Biochemist: What surface of the target does the binder cover?

Structural biologist: A mostly helical face of a heme oxygenase from Bacteroidota, with hydrophobic patches, charged side chains and an adjoining loop. The minibinder meets it with two helices and the loop between them.

Biochemist: The target sequence is MVLEKVRLATAENHQYLEAQLLPYLEHIDTKDQYGTLLNAFYGYIHPVQELIHSNIDTTVVPDIQKRRNAALILGDLDSLGLPLSNERSTSLPAISDHASAMGALYVLEGSTLGGKIISKKIADRLNITEGLLFFRGYGSETGPMWKDFTQYLEHPANQEHAEKLAYTASETFRLFGTWFENQLSIVKQS

The binder starts as EDEEEDEDEQYRLLLKFTFFIIDIFDEYSEEFEKYFSGDDFLTDEEFKELAALVRRIMRRRERQ

Here is the predicted structure of the unmutated complex.
């Protein structure tokens, strides 16, 4: 199964991303810190999504237009009165065809599964009810959206190029982690 | 099994879970459905229940 191959191939770089992100998430106490987190996500996910949308085969992922978009972060920042950073990652996974786009999309879609946990904690700690749309993700549709996505992963087109798909997913995690290492350590200077 | 877990410890467990949920979500989908098919946000009680569920799953997997 493509899902099992991708999961195994990405485990190490997934853990690397966690190591950069979890300490920050555990200690968020202010809106400014949350704004930094939102901007760090936007600066990576936005350019990655542009590449995904330029390369994804919409017959394999027919609901691509319903998938979570980094543009939600713009609304979240605005609703909290927080500035949008101009910082964007220029170290991006190599996305040049459907298989590489699908691998990057796996990472972005997998990140939605924990969004209810993250949004709950942020809402409680900052005492806010707005600015949570990106992390909320699909809300009540989180399970169904993930099930549909894993069915798309098993499409014959993805099975045929599973090695490239898995490689790109792993690189997407790795470069996300190096970006967070840079951006979350720089954040206090703004 | 019965000692009250503080909220920071529950949060730390669930944050680690957010990055491993891909590994176990399909295996335990019926158990997770309550928390991921309801309202957009978790209640305080659902948060506690989910932390307890994740802890049981992780202990079970460590014994295997």
């Amino acid at each position: 199964m493509v899902l099992e191959k991708v999961r195994l191939a990405t485990a190490e770089n997934h853990q690397y991303l966690e190591a950069q992100l979890l300490p920050y998430l555990e200690h968020i106490d202010t809106k400014d810190q949350y704004g930094t987190l939102l901007n760090a996500f936007y600066g990576y996910i936005h350019p990655v999504q542009e590449l995904i949308h330029s390369n994804i085969d919409t017959t394999v992922v027919p609901d691509i237009q319903k998938r979570r978009n980094a543009a939600l972060i713009l609304g979240d920042l605005d609703s909290l009165g927080l500035p949008l950073s101009n910082e964007r990652s220029t170290s991006l996974p190599a996305i040049s065809d459907h298989a590489s786009a699908m691998g990057a999309l796996y990472v972005l879609e997998g990140s939605t599964l924990g969004g209810k946990i993250i949004s709950k904690k942020i809402a409680d700690r900052l005492n806010i009810t707005e600015g949570l749309l990106f992390f909320r993700g699909y809300g009540s549709e989180t399970g169904p959206m993930w099930k549909d996505f894993t069915q798309y992963l098993e499409h014959p087109a993805n099975q045929e190029h599973a090695e490239k798909l898995a490689y790109t997913a792993s690189e997407t995690f790795r470069l996300f982690g190096t970006w967070f290492e840079n951006q979350l350590s720089i954040v206090k200077q703004s | 099994e019965d000692e009250e877990e503080d909220e920071d410890e529950q949060y730390r467990l669930l944050l680690k879970f957010t990055f491993f949920i891909i590994d176990i979500f399909d295996e335990y989908s019926e158990e997770f459905e309550k928390y991921f098919s309801g309202d957009d946000f978790l209640t305080d009680e659902e948060f506690k229940e989910l932390a307890a569920l994740v802890r049981r799953i992780m202990r079970r997997r460590e014994r295997q």

How are changes judged?

Structural biologist: Each round is compared with the parent, the best design so far. All structures and effects on binding are computed, and none has been checked by experiment.

Biochemist: What does D26A do, in the binder's first helix?

Structural biologist: The modelled interface is about as good as before, so the parent stays. Asp26 only grazes the target's Leu3 and Trp146, and alanine still brushes Leu3. There seems to be little to lose here in this design.

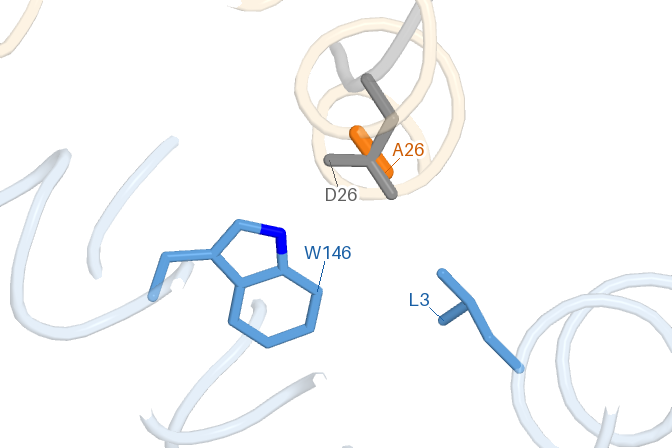
D26A near the target's Leu3 and Trp146, with the old side chain gray, the new one orange and target residues blue. The close-ups each come from a single predicted structure, whose polar contacts are dashed; some don't hold up in repeat predictions, and the text doesn't count them.

Biochemist: And D40N, in the binder's loop?

Structural biologist: It performs about equally in silico and is not kept. Asp40 forms a salt bridge with the target's Arg136 and a hydrogen bond to the backbone of Ser140. Neutral asparagine gives these up, while its backbone bonds to the target's Lys116. New salt bridges, from binder Arg12 to target Glu26 and binder Asp26 to target Arg7, may compensate.

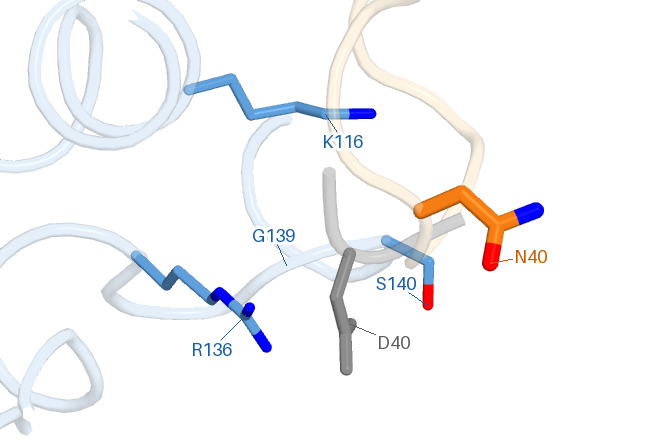
D40N with the target's Lys116, Arg136 and Ser140.

Biochemist: What about D23E, in the first helix?

Structural biologist: It is predicted to bind better and becomes the parent. Asp23 hardly reaches the target's Arg7, whereas Glu23 makes a backbone hydrogen bond to it. The binder's Tyr11 also meets target Asp124, and its Arg12 pairs with Glu26. Since the charge is unchanged, the longer side chain may help by subtly reseating the helix.

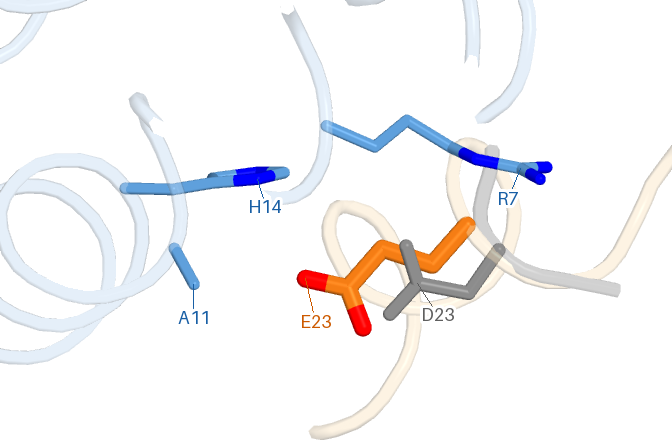
D23E beside the target's Arg7 and His14.

Biochemist: How does D40Y fare?

Structural biologist: It underperforms in silico. Tyrosine still lies against the target's Arg136, but the salt bridge, the Gly139 contact and the bond to Ser140 disappear. The binder's neighboring Phe41 and Leu42 lose contacts too. Asparagine is tolerated without a charge, so the ring's bulk may be the trouble.

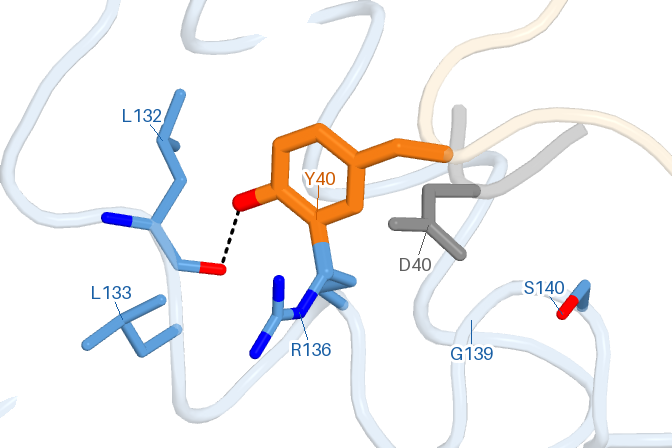
D40Y with the target's Arg136, Gly139 and Ser140.

Biochemist: And T43S, further along that loop?

Structural biologist: The modelled interface improves, and Ser43 is carried forward with Glu23. Threonine and serine both only skim the target's Lys120, so local contacts don't explain the gain. A salt bridge appears between binder Lys16 and target Glu18, far from the changed residue.

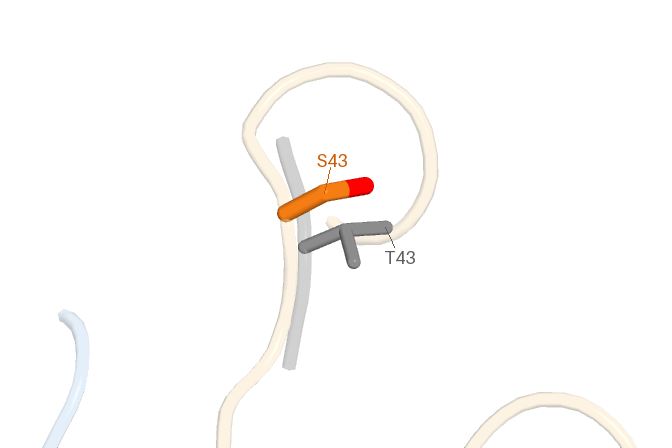
T43S, with no target residue close enough to be drawn.

Biochemist: What comes of G38S, also in the loop?

Structural biologist: That variant is predicted to bind far worse. Either residue makes only glancing contact with the target's Ser140, yet the first helix changes partners, with binder Leu15 leaving target Glu26 and Lys121. Glycine allows backbone angles that serine disfavors, so the loop may need it for shape.

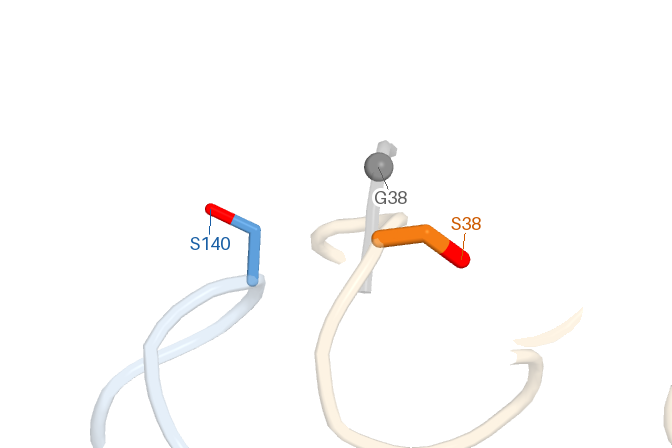
G38S near the target's Ser140.

Biochemist: How about L14F, in the first helix?

Structural biologist: The modelled interface deteriorates sharply. Leucine and phenylalanine both rest against the target's Ile117, so the ring finds no new partner. Meanwhile, binder Tyr11 loses its hydrogen bond to target Asp124. The larger side chain may push this part of the helix out of place.

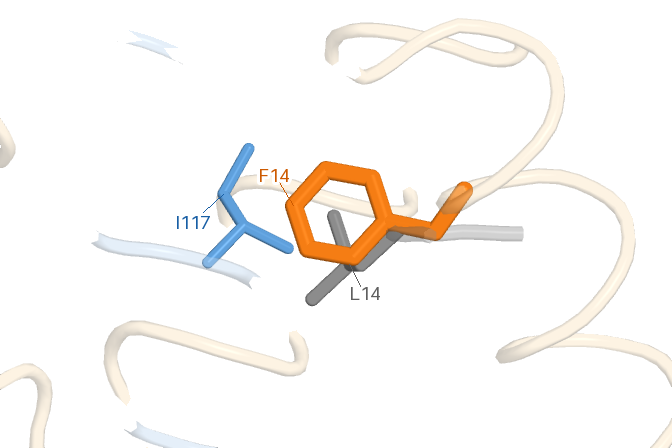
L14F against the target's Ile117.

Biochemist: What happens with I22Y?

Structural biologist: It underperforms by a wide margin in silico. The binder's Ile22 nestles among the target's Tyr106, Gly110, Leu113 and Trp146, and its backbone hydrogen-bonds to Arg7. Tyrosine retains only Trp146. The site appears to suit a compact, branched hydrophobic group more than a long, polar-tipped ring.

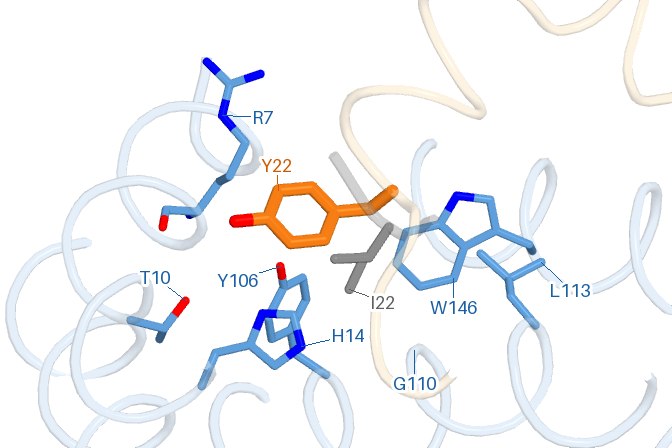
I22Y with the target's Arg7, Tyr106, Gly110, Leu113 and Trp146.

Biochemist: And F19L, a helical turn earlier?

Structural biologist: Predicted binding is much worse. Phe19 spreads across the target's Glu18, Leu21, Leu22 and Leu25. Leucine touches His14 and Glu18 but misses that whole leucine patch. Being hydrophobic is apparently insufficient here without the ring's reach and breadth.

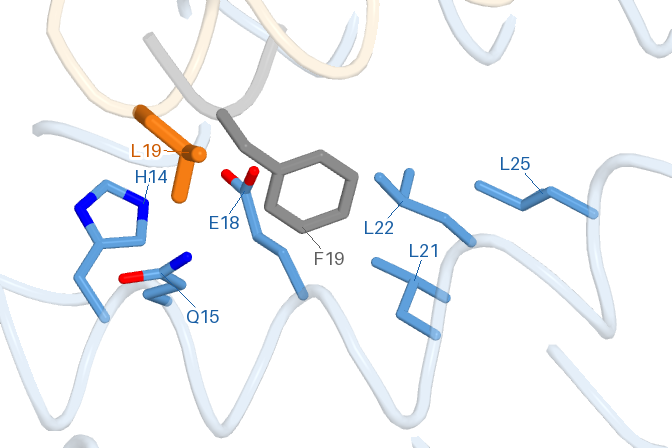
F19L with the target's His14, Glu18, Leu21, Leu22 and Leu25.

Biochemist: What does L15R do?

Structural biologist: It does far worse in silico. The binder's Leu15 lies against the target's Leu25, Glu26 and Lys121. With arginine, the complex has no reliable predicted arrangement, so its contacts can't be described. A long, charged side chain may fit poorly between the target's leucine and lysine, despite the nearby glutamate.

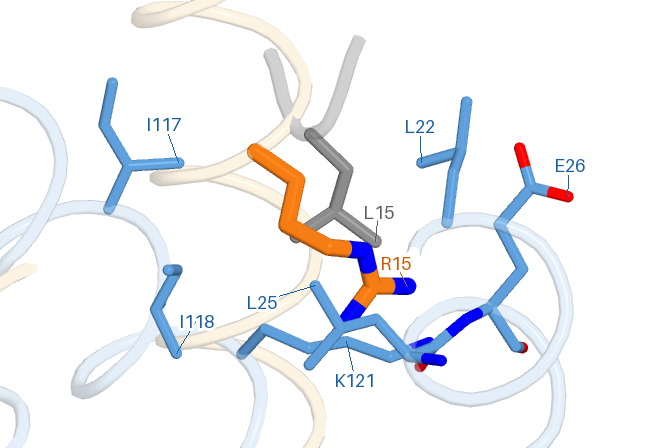
L15R laid onto the parent's pose, with the target's Leu25, Glu26 and Lys121.

Biochemist: And S37G, in the binder's loop?

Structural biologist: The modelled interface deteriorates. Serine and glycine are both at the fringe of the target's Ser140, which explains little. Elsewhere, binder Asp26 loses a hydrogen bond to target Trp146, and binder Phe19 leaves Leu25. A second glycine beside Gly38 might make the loop too loose.

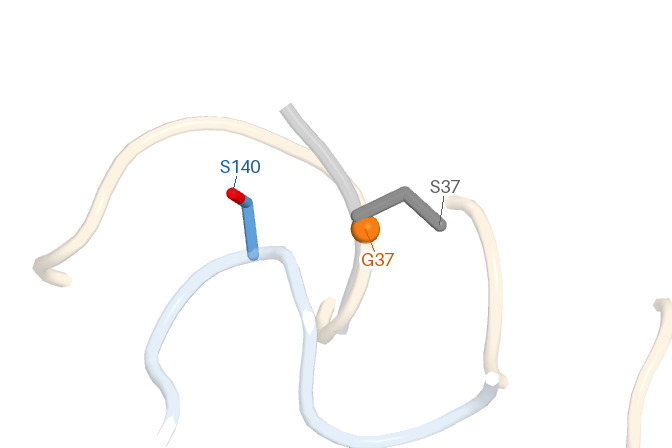
S37G near the target's Ser140.

Biochemist: How does L15W compare with the parent?

Structural biologist: It is predicted to bind much worse. Tryptophan keeps the target's Leu25 and Lys121, drops Glu26 and reaches Leu22 and Ile118. But binder Lys16 loses target Glu18 and Leu22, and binder Tyr11 leaves Asp124. Together with arginine, this suggests that larger side chains here disturb the fit, even when they touch more of the target.

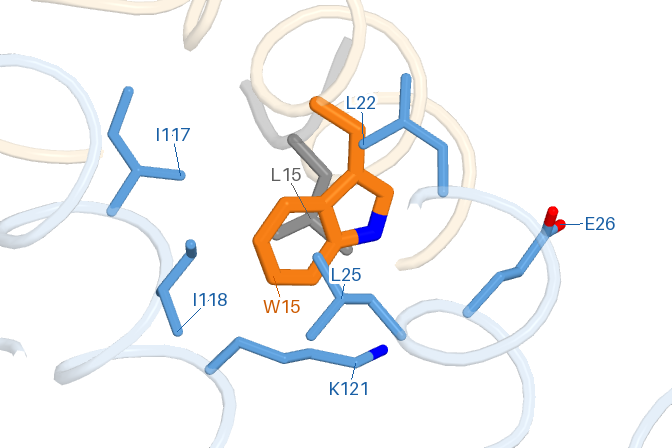
L15W among the target's Leu22, Leu25, Glu26, Ile118 and Lys121.

Biochemist: What about F25Y, in the first helix?

Structural biologist: It outperforms the parent in silico and takes its place, keeping Glu23 and Ser43. Both rings sit against the target's Leu113, Gly143 and Trp146. Tyrosine preserves that aromatic packing, but its hydroxyl shows no new bond, so the contacts leave the gain unexplained.

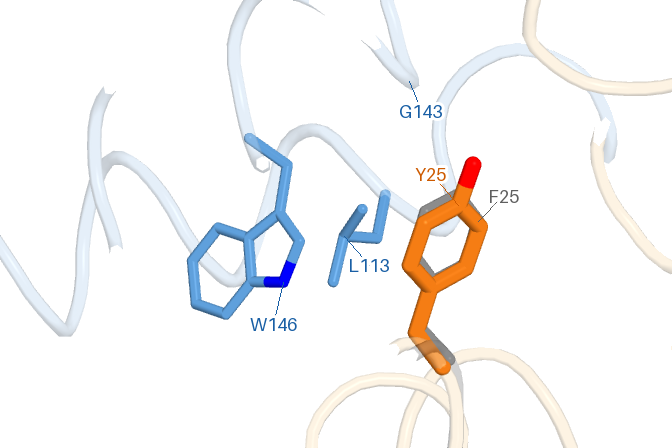
F25Y against the target's Leu113, Gly143 and Trp146.

Biochemist: And L50F, in the binder's second helix?

Structural biologist: The modelled interface deteriorates badly. Like leucine, phenylalanine touches the target's Ile117, but the binder's Phe17 now loses its own contact with that residue. Several binder side chains converge on Ile117, and an extra ring probably crowds them.

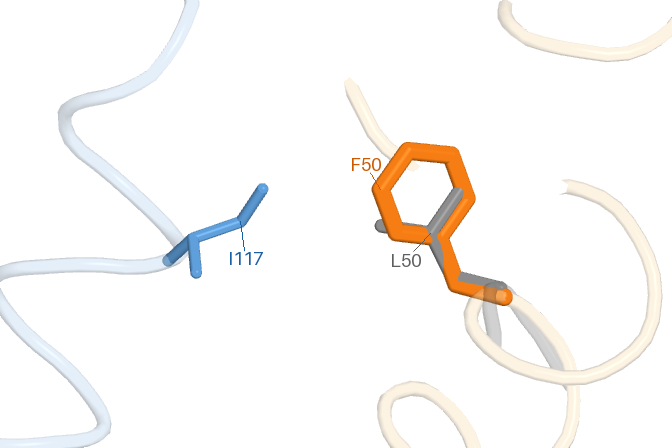
L50F beside the target's Ile117.

Biochemist: What is the result for I22P?

Structural biologist: It falls far below the parent in silico. Proline keeps the target's Gly110, Leu113 and Trp146, but loses Tyr106 and the backbone bond to Arg7. It also lacks the amide hydrogen that helical bonding needs, so it may distort the helix. Like tyrosine, it covers less of this site than isoleucine does.

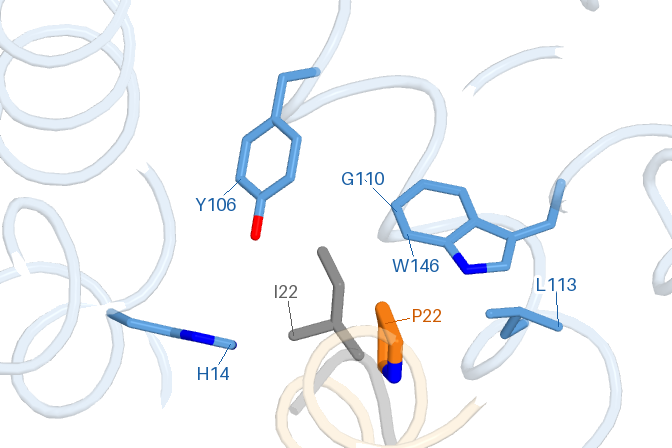
I22P with the target's Tyr106, Gly110, Leu113 and Trp146.

Biochemist: And L50E?

Structural biologist: The variant is predicted to bind far worse, and its placement on the target is too uncertain to read contacts from. Glutamate would put a charge where leucine meets the target's nonpolar Ile117. Taken with phenylalanine, that suggests both size and hydrophobicity matter here.

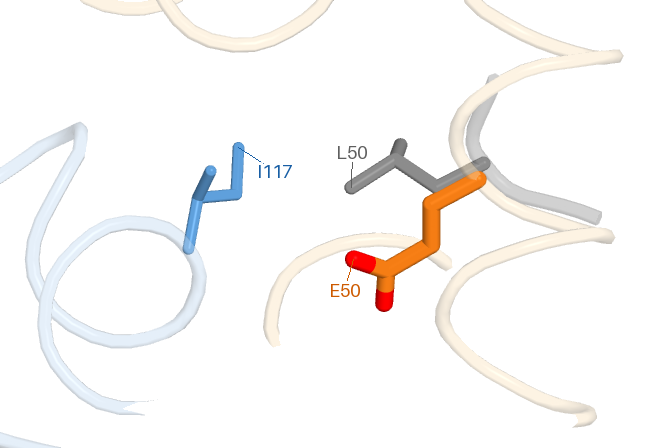
L50E with the target's Ile117.

Biochemist: What does T18I do, in the first helix?

Structural biologist: The modelled interface deteriorates greatly. Thr18 fits against the target's Gly114 and Ile117. Isoleucine keeps both and adds Ile118, but binder Phe19 loses target Leu25 and binder Ile22 loses Leu113. A glycine lets a facing helix come very close, so extra bulk opposite it may wedge the surfaces apart.

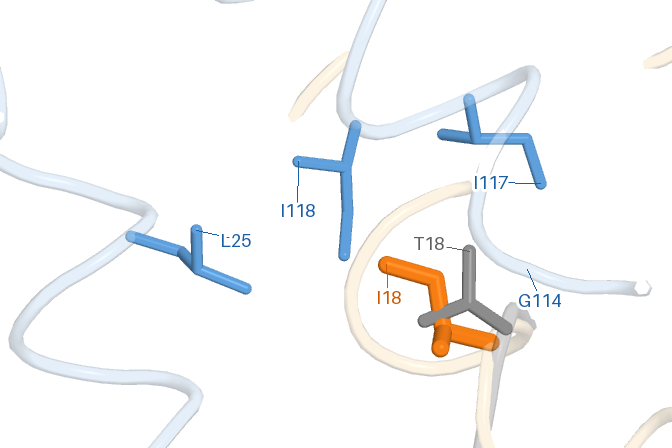
T18I with the target's Gly114, Ile117 and Ile118.

Biochemist: Which design comes out best overall?

Structural biologist: The one combining D23E, T43S and F25Y. It is predicted to bind far better than the start, with a confidently modelled interface. Its sequence is EDEEEDEDEQYRLLLKFTFFIIEIYDEYSEEFEKYFSGDDFLSDEEFKELAALVRRIMRRRERQ

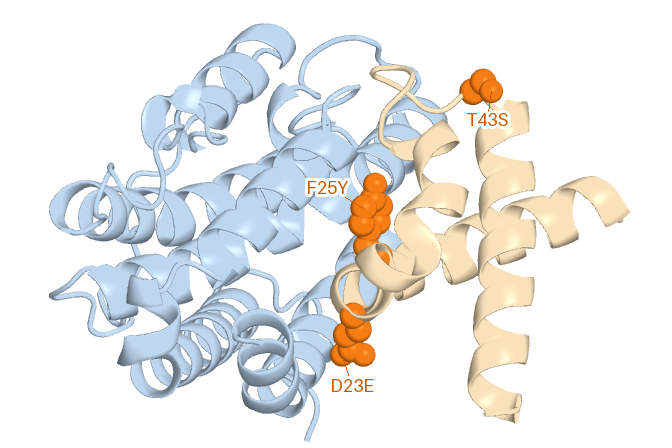
The final complex, with the target pale blue, the binder pale orange and the side chains changed by D23E, F25Y and T43S as orange spheres.

Biochemist: So what does this target want from a binder?

Structural biologist: The predictions favor a closely fitted, largely hydrophobic face on the first helix. That means leucine at binder position 15 against target Leu25 and Lys121, a small residue at 18 opposite Gly114, and an aromatic ring at 19 across the leucine patch. Isoleucine at 22 and tyrosine at 25 cover target Leu113 and Trp146, while leucines at 14 and 50 meet Ile117.

Around that core, the final model pairs binder Lys16 with target Glu18, Asp26 with Arg7, Asp40 with Arg136 and Asp44 with Lys120, although the charges at 26 and 40 each proved dispensable in the starting model. Glutamate at 23 and serine at 43 are favored, as is keeping Ser37 and Gly38 in the loop.

The predictions argue against extra bulk at 14, 15, 18, 22, 40 or 50, charge at 15 or 50, a smaller side chain at 19 and proline at 22. The modelled gains come from conservative changes that leave the hydrophobic core's fit largely intact.